# Step by step through a minibinder for a PUM-HD domain protein

The surface covered by this binder is mostly greasy: leucine, isoleucine and valine side chains from several helices, joined by a loop segment rich in isoleucine and proline, with a tryptophan at one end. Acidic and basic residues sit along the other edge. It belongs to a PUM-HD domain-containing protein from the fungus Orbilia oligospora. PUM-HD domains are best known for binding RNA.

Target sequence: MERGVACDWGYLVDRVVMQNDQGASVFLQHKLKDFDHPEHKIEIINAIVDKAFPLMTNRFGNFLVQRCFEYGEPYHVEAMMKLIKNRVVQLSMDAFGCHVIQRALDTVPEPFKVMIIQELLHRIPETVMHRCKLPIPWSAIIGLELI

The binder is a 69-residue helical minibinder.

Starting design: SDEEIAEELIEEILEALENPDEDAEEKLKKIYKRLKKLAKKNSGDANSEEFQIFAFLAFLLPRIFRRRQ

Folding the sequences together gives this model.
């Protein structure tokens, strides 16, 4: 029980960014669900948001950013959307960043959803044809109309 | 052509998003129904640009319709 050792959340986030430390990413995500220490949640999210941009395209870091959309305060979401603004198309084409865009589309308030969608629409066909990695449910869309 | 239709629909969606009035939501719902039909019409070639554009737009639009909940 090393709770009083300043578990340096920033240090762990840096290990994810700089060393692709999967263990650090899994540990941070687990700690976000620690009901015995709700103060850790805000501290962890603050540390993630501080490094959010490099995490978005990181193999293990993108999950941390997704958790911030799920558990973060409105001001955390606002900070992340500021980072995403004008980069939606870039992120949607990234193998890991596309999961961040999808999570945002599912969770953020409508004004931010509209911003994301506007950026995607301005760059068609690029977002559709060439590099977009969003997991589009093509068969489900067709199936709803009896194809 | 379906390419011209796709461009027109994208412009209509963008205008509705920029000018969100009461008519804008109804317009977006009509566009959504039309997109599903156009995607079905083009579904024989899943690699066609037109199919992918119509399906992508049909994937995005329902996320906007929740403003009445």

Structures and binding effects alike are predictions computed from models; nothing here has been measured.

In the starting model, binder helices 1 and 3 do most of the work. From helix 1, I10, I13, L14 and L17 reach target residues V114, Q118, L121, H122 and I124. From helix 3, F56 sits among target L120, I124, T127, V128 and I136, while F59 and L60 extend that greasy contact. F51 meets target I142, and Q52 and A55 meet W138. At the charged edge, binder R63 pairs with target D106 and R67 with E110.

1. The first step makes the mutation L17A on binder helix 1. Binding to the target after L17A is predicted to be much reduced, so the starting design is kept. L17 packs against target V114 and Q118, but the model finds no reliable placement for the alanine variant. Alanine is much smaller, and the likely cost is lost greasy contact.

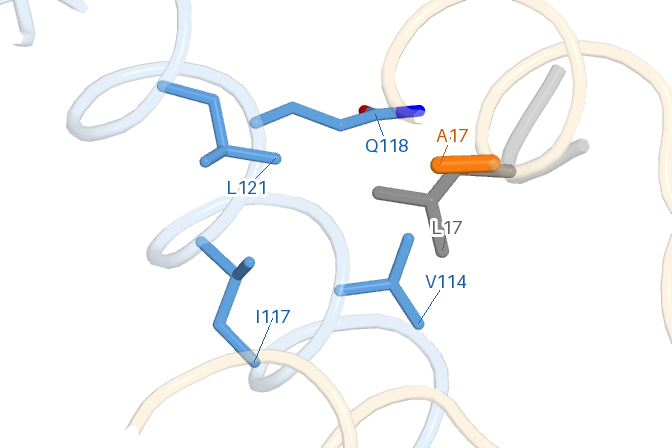
L17A on the binder, old side chain in gray and new one in orange, with target residues V114, I117, Q118 and L121 in blue. Dashes in these pictures mark polar contacts in a single prediction; the text goes by what most predictions agree on, which may be fewer bonds.

2. Next comes F56Y, in the middle of binder helix 3. According to the prediction, F56Y makes the binder worse at holding the target, and the starting design stays in place. Y56 still touches target I124, T127, V128 and I136 but loses L120. Nearby, K36 gains I147 and Q52 gains V128, without making up the difference. Tyrosine's added hydroxyl probably suits these greasy surroundings poorly.

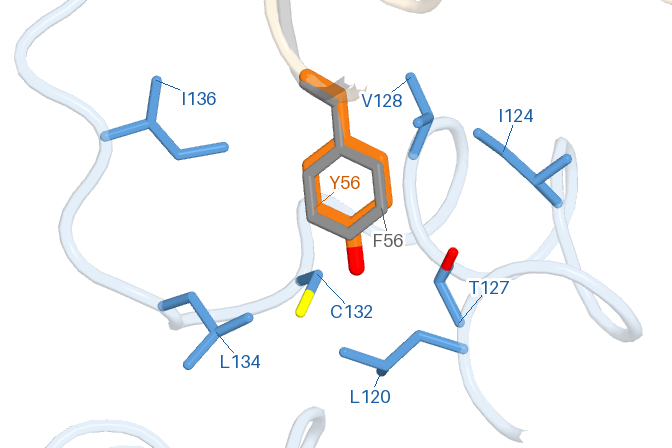
F56Y with target residues L120, I124, T127, V128, C132, L134 and I136.

3. This step returns to helix 1 with L17E. Predicted binding by the L17E variant trails that of the best design so far by a wide margin, and the mutation is dropped. The leucine's contacts with target V114 and Q118 have no dependable replacement, since the modelled pose is not trustworthy. A charged glutamate is presumably a poor stand-in for a greasy side chain here.

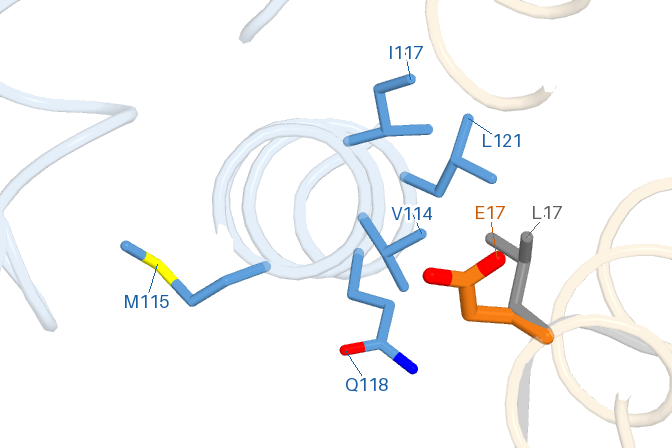
L17E, laid onto the earlier design's pose, with target residues V114, M115, I117, Q118 and L121.

4. The mutation is now S43F, on binder helix 2. Under the S43F variant, interaction with the target is predicted to be strongly disfavoured, and the starting design remains the reference. S43 only grazes target I142 at the edge of the interface. The phenylalanine variant has no pose that can be relied on; its much larger ring may simply not fit in the space serine occupies.

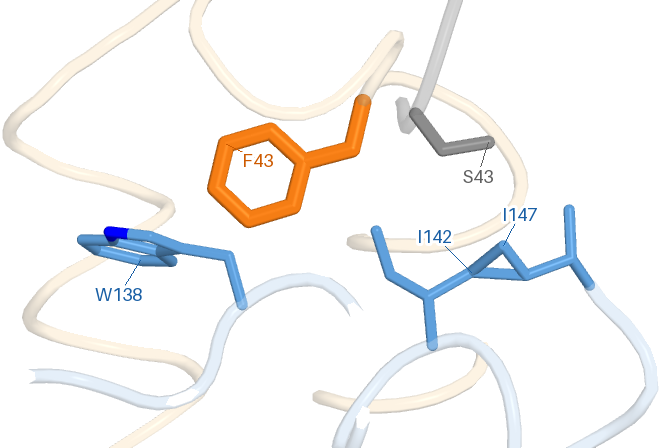
S43F, laid onto the earlier design's pose, with target residues W138, I142 and I147.

5. L14T changes another helix 1 position. Binding to the target after L14T is predicted to be about unchanged, and the starting design is retained. L14 packs against target Q118, L121 and H122, whereas T14 makes only a slight contact with L121. Meanwhile S43 settles against target I142, which may offset part of the loss.

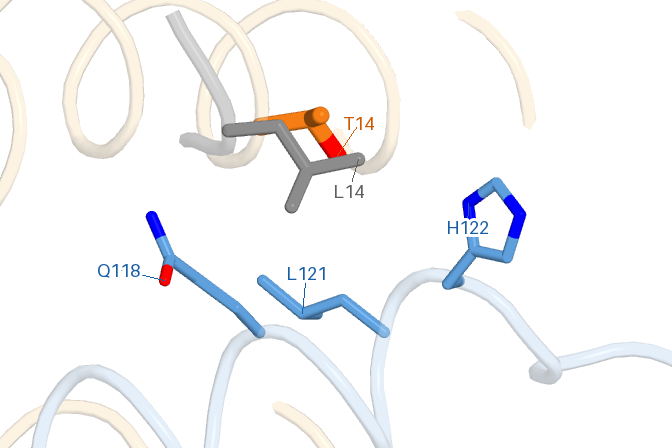
L14T with target residues Q118, L121 and H122.

6. Three mutations arrive together: K36A and K40A on binder helix 2, and F51Y on helix 3. According to the prediction, the trio makes the binder far worse at holding the target, and none is carried forward. Neither lysine has a steady target contact beforehand, while F51 packs on target I142. With no reliable pose for the variant, the contacts cannot say which mutation does the harm.

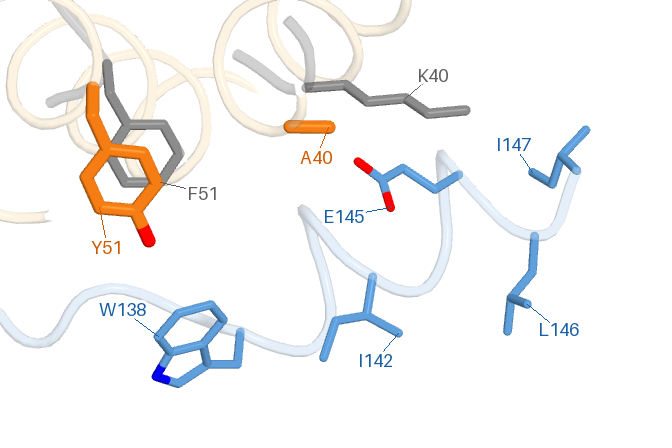
F51Y and K40A with target residues W138, I142, E145, L146 and I147.

7. Another triple follows, all on binder helix 3: F51M, A58P and I64M. Predicted binding by this variant trails that of the best design so far by a large margin, so the starting design still stands. Beforehand, F51 meets target I142, I64 meets I117, and A58 lightly touches I141. Proline tends to disrupt a helix, which makes A58P a suspect, but the three are never separated.

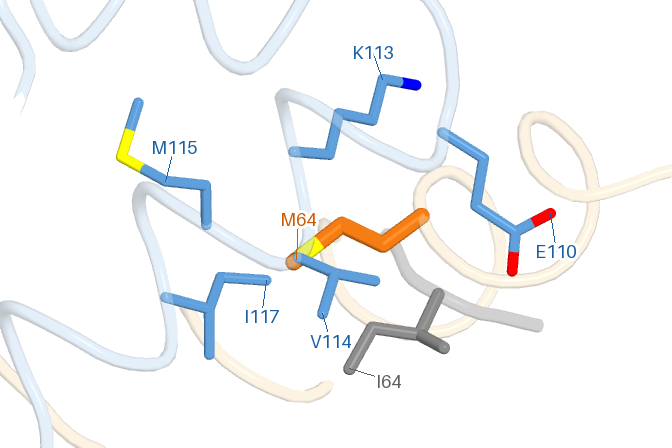
I64M, laid onto the earlier design's pose, with target residues E110, K113, V114, M115 and I117.

8. E49T alters the beginning of binder helix 3. Under the E49T variant, interaction with the target is predicted to be essentially unaffected, and the starting design is kept. E49 packs on target M129, and threonine loses that contact. I53, one turn along, gains target V128. The glutamate's contact therefore seems to contribute little overall.

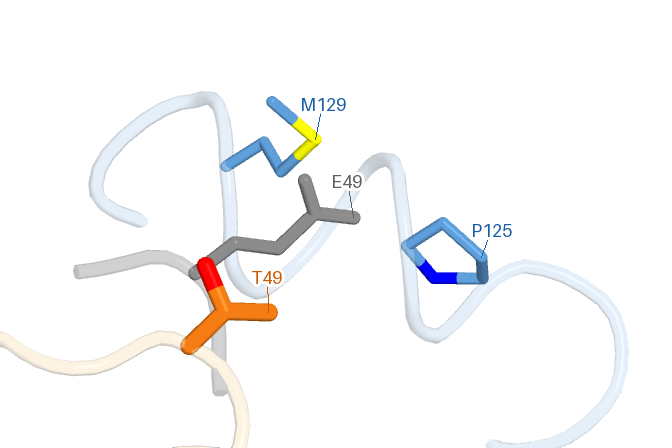
E49T with target residues P125 and M129.

9. L14P puts a proline within binder helix 1. Binding to the target after L14P is predicted to be greatly reduced, and the mutation is set aside. The contacts of L14 with target Q118, L121 and H122 give way to a model without a dependable pose. Since L14T is tolerated at this position, the trouble is more likely proline's effect on the helix than the loss of leucine's contacts.

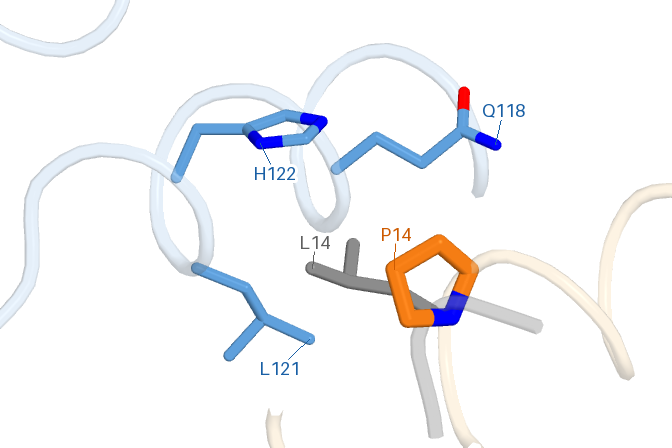
L14P, laid onto the earlier design's pose, with target residues Q118, L121 and H122.

10. R63K swaps one positive side chain for another near the end of binder helix 3. According to the prediction, R63K makes the binder better at holding the target, and it becomes the best design so far. R63 packs on target L105 and pairs with D106. K63 gives up L105 but keeps the salt bridge, and its backbone hydrogen-bonds to target K113. Q52 and I53 both gain V128, while F59 loses I141. Keeping the positive charge opposite D106 probably matters, though it does not by itself explain the gain over arginine.

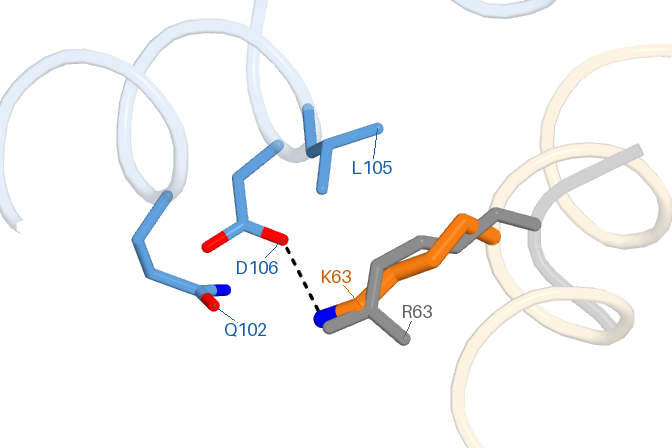
R63K with target residues Q102, L105 and D106.

11. Built on R63K, this step adds I53T on binder helix 3. Predicted binding by the I53T variant trails that of the best design so far, and isoleucine is restored. I53 packs on target I124 and V128; T53 just brushes I124 and loses V128. Threonine is smaller and more polar, so it likely fills this greasy site less well.

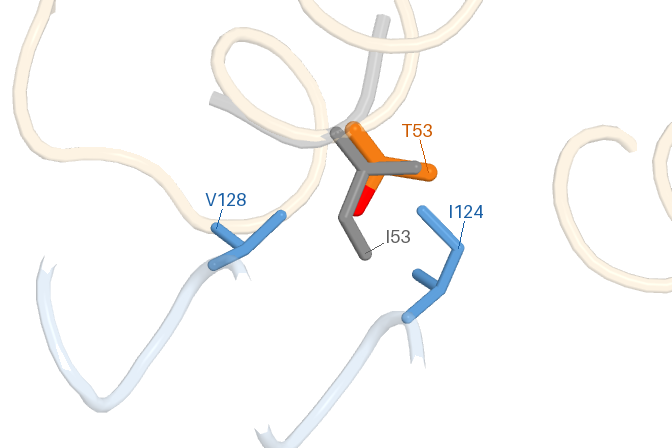
I53T with target residues I124 and V128.

12. F59P replaces an aromatic residue on binder helix 3. Under the F59P variant, interaction with the target is predicted to be heavily disfavoured, and the R63K design stays. F59 packs on target I136 and P137, and the proline variant has no reliable pose. Proline removes the aromatic ring and also tends to disturb a helix; this step cannot separate the two effects.

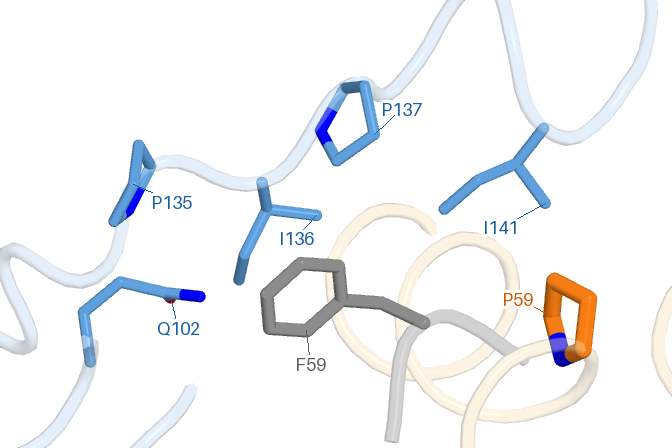
F59P, laid onto the earlier design's pose, with target residues Q102, P135, I136, P137 and I141.

13. L14P is tried again, this time alongside K63. Binding to the target after L14P is again predicted to be much reduced, and the R63K design is kept. L14 still packs on target Q118, L121 and H122 beforehand, and once more no trustworthy pose follows. The repeat fits the idea that helix 1 does not accept proline here, whichever residue occupies position 63.

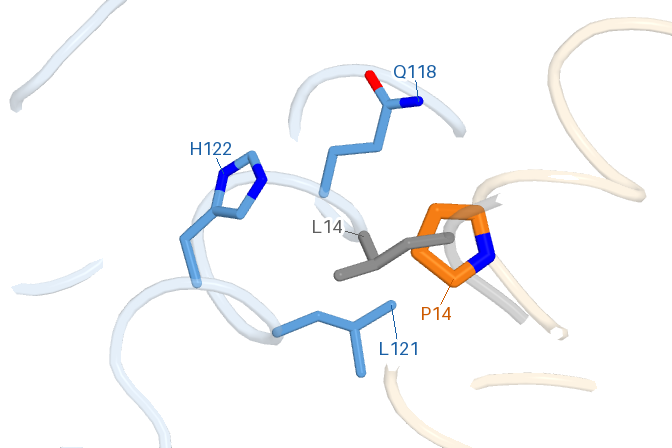
L14P, introduced into the R63K design, with target residues Q118, L121 and H122.

14. R68E reverses a charge in the binder's C-terminal tail. According to the prediction, R68E makes the binder no better or worse at holding the target, and the R63K design remains in use. R68 forms a salt bridge with target E110, while E68 has no steady contact. K36 picks up target L146. A glutamate cannot pair with E110, so this particular salt bridge appears to be dispensable.

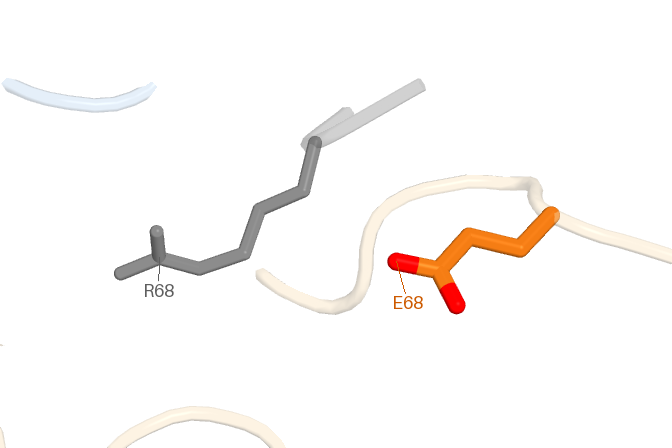
R68E, with the old binder laid onto the new pose; no target residue is close enough to be drawn.

15. F56W revisits the centre of helix 3. Predicted binding by the F56W variant falls far behind that of the best design so far, and phenylalanine is kept. W56 holds on to target L120, T127 and I136 and adds C132 and L134, but loses I124 and V128. Q52 also loses W138. The larger ring system probably fits this site poorly, even though it finds new neighbours.

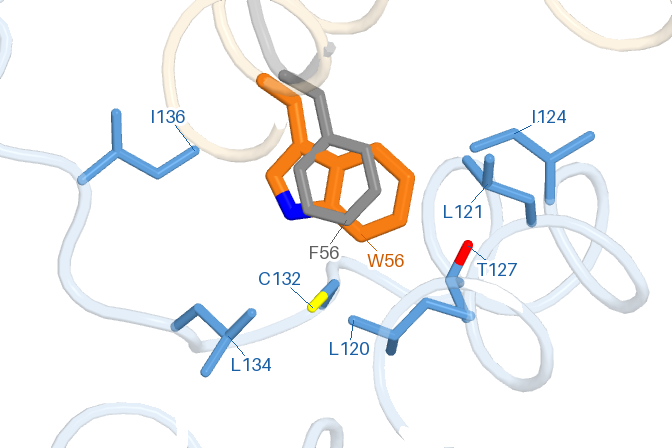
F56W with target residues L120, L121, I124, T127, C132, L134 and I136.

16. A58K places a long, charged side chain on binder helix 3. Under the A58K variant, interaction with the target is predicted to be strongly disfavoured, and alanine stays. A58 makes only light contact with target I141, and the lysine variant yields no dependable pose. A bulky positive side chain is likely unwelcome beside a greasy isoleucine.

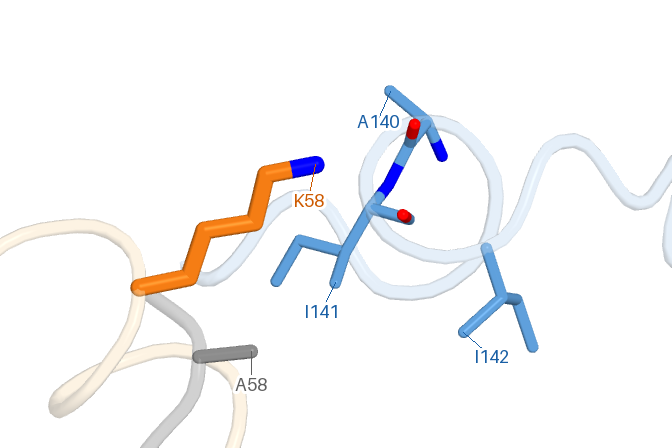
A58K, laid onto the earlier design's pose, with target residues A140, I141 and I142.

17. E49M returns to the start of helix 3. Binding to the target after E49M is predicted to be improved, and this becomes the best design so far, carrying K63 and M49. E49 touches only target M129; M49 keeps that contact and adds P125 and V128. Q52 loses W138 in exchange. Methionine's greasy side chain plausibly suits these neighbours better than a charged glutamate.

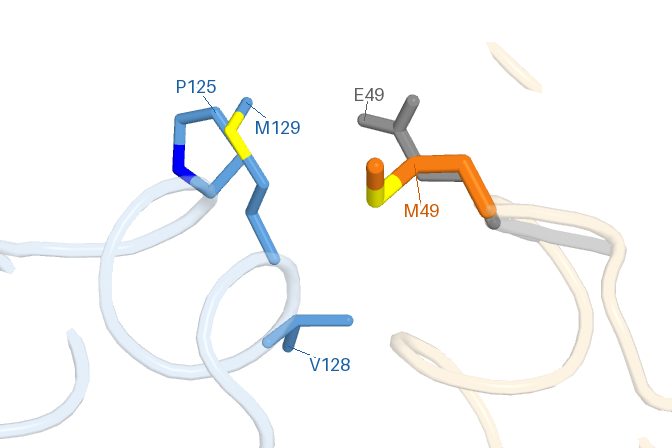
E49M with target residues P125, V128 and M129.

18. Three mutations go in together: I10R on helix 1, P20Y in the loop that follows it, and L57M on helix 3. According to the prediction, they make the binder better at holding the target, and all three are carried forward. R10 still packs on target I124, and its side chain also hydrogen-bonds to the backbone of L121. Y20 gains target E110 and V114, where P20 had no steady contact. M57 keeps L121 and adds I124. Elsewhere, L60 gains L121 and R66 forms a salt bridge with E110. The added contacts may explain the gain, but it cannot be divided among the three.

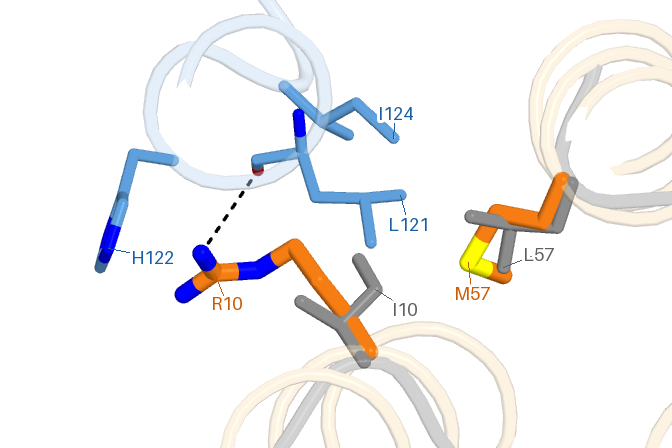
I10R and L57M with target residues L121, H122 and I124.

The overall best is this last design, with I10R, P20Y, E49M, L57M and R63K. It is predicted to bind far better than the starting design, through an interface modelled with confidence.

Final design: SDEEIAEELREEILEALENYDEDAEEKLKKIYKRLKKLAKKNSGDANSMEFQIFAFMAFLLPKIFRRRQ

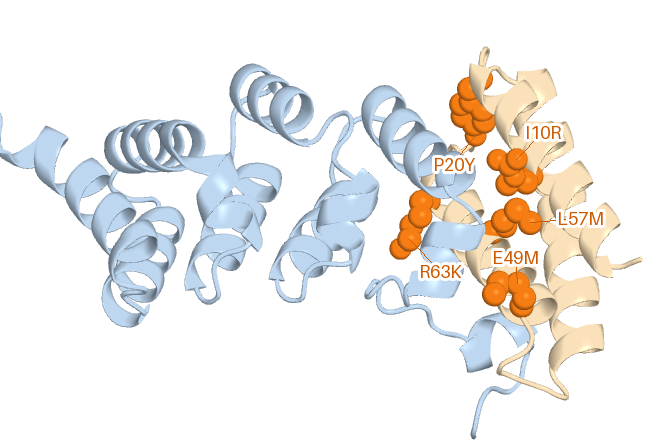
The whole final complex, target in pale blue and binder in pale orange, with side chains that differ from the start shown as orange spheres.

What this target wants, as far as the predictions go, is a greasy core with well-placed charge at its edge. Position 56 favors phenylalanine, as both tyrosine and tryptophan are predicted to weaken binding. Position 17 favors leucine over alanine or glutamate, and position 53 favors isoleucine over threonine. Position 14 is more forgiving of a lost side chain, accepting threonine but not proline. F59 covers target L134, I136 and P137 in the final model, though only proline has been tested in its place.

At position 49, methionine is favored over glutamate, while threonine merely matches glutamate. At position 63, a positive charge facing target D106 is worth keeping, with lysine favored over arginine. An arginine in the tail can pair with target E110, but losing the one at position 68 costs little.

The predictions advise against phenylalanine at position 43 and lysine at position 58, where the original side chains are small. They also give reason to avoid proline within the interface helices. Arginine at position 10, tyrosine at 20 and methionine at 57 are favored as a set; their separate worth is unknown. The same caution applies to positions 51 and 64, which change only in combinations that fail in the model.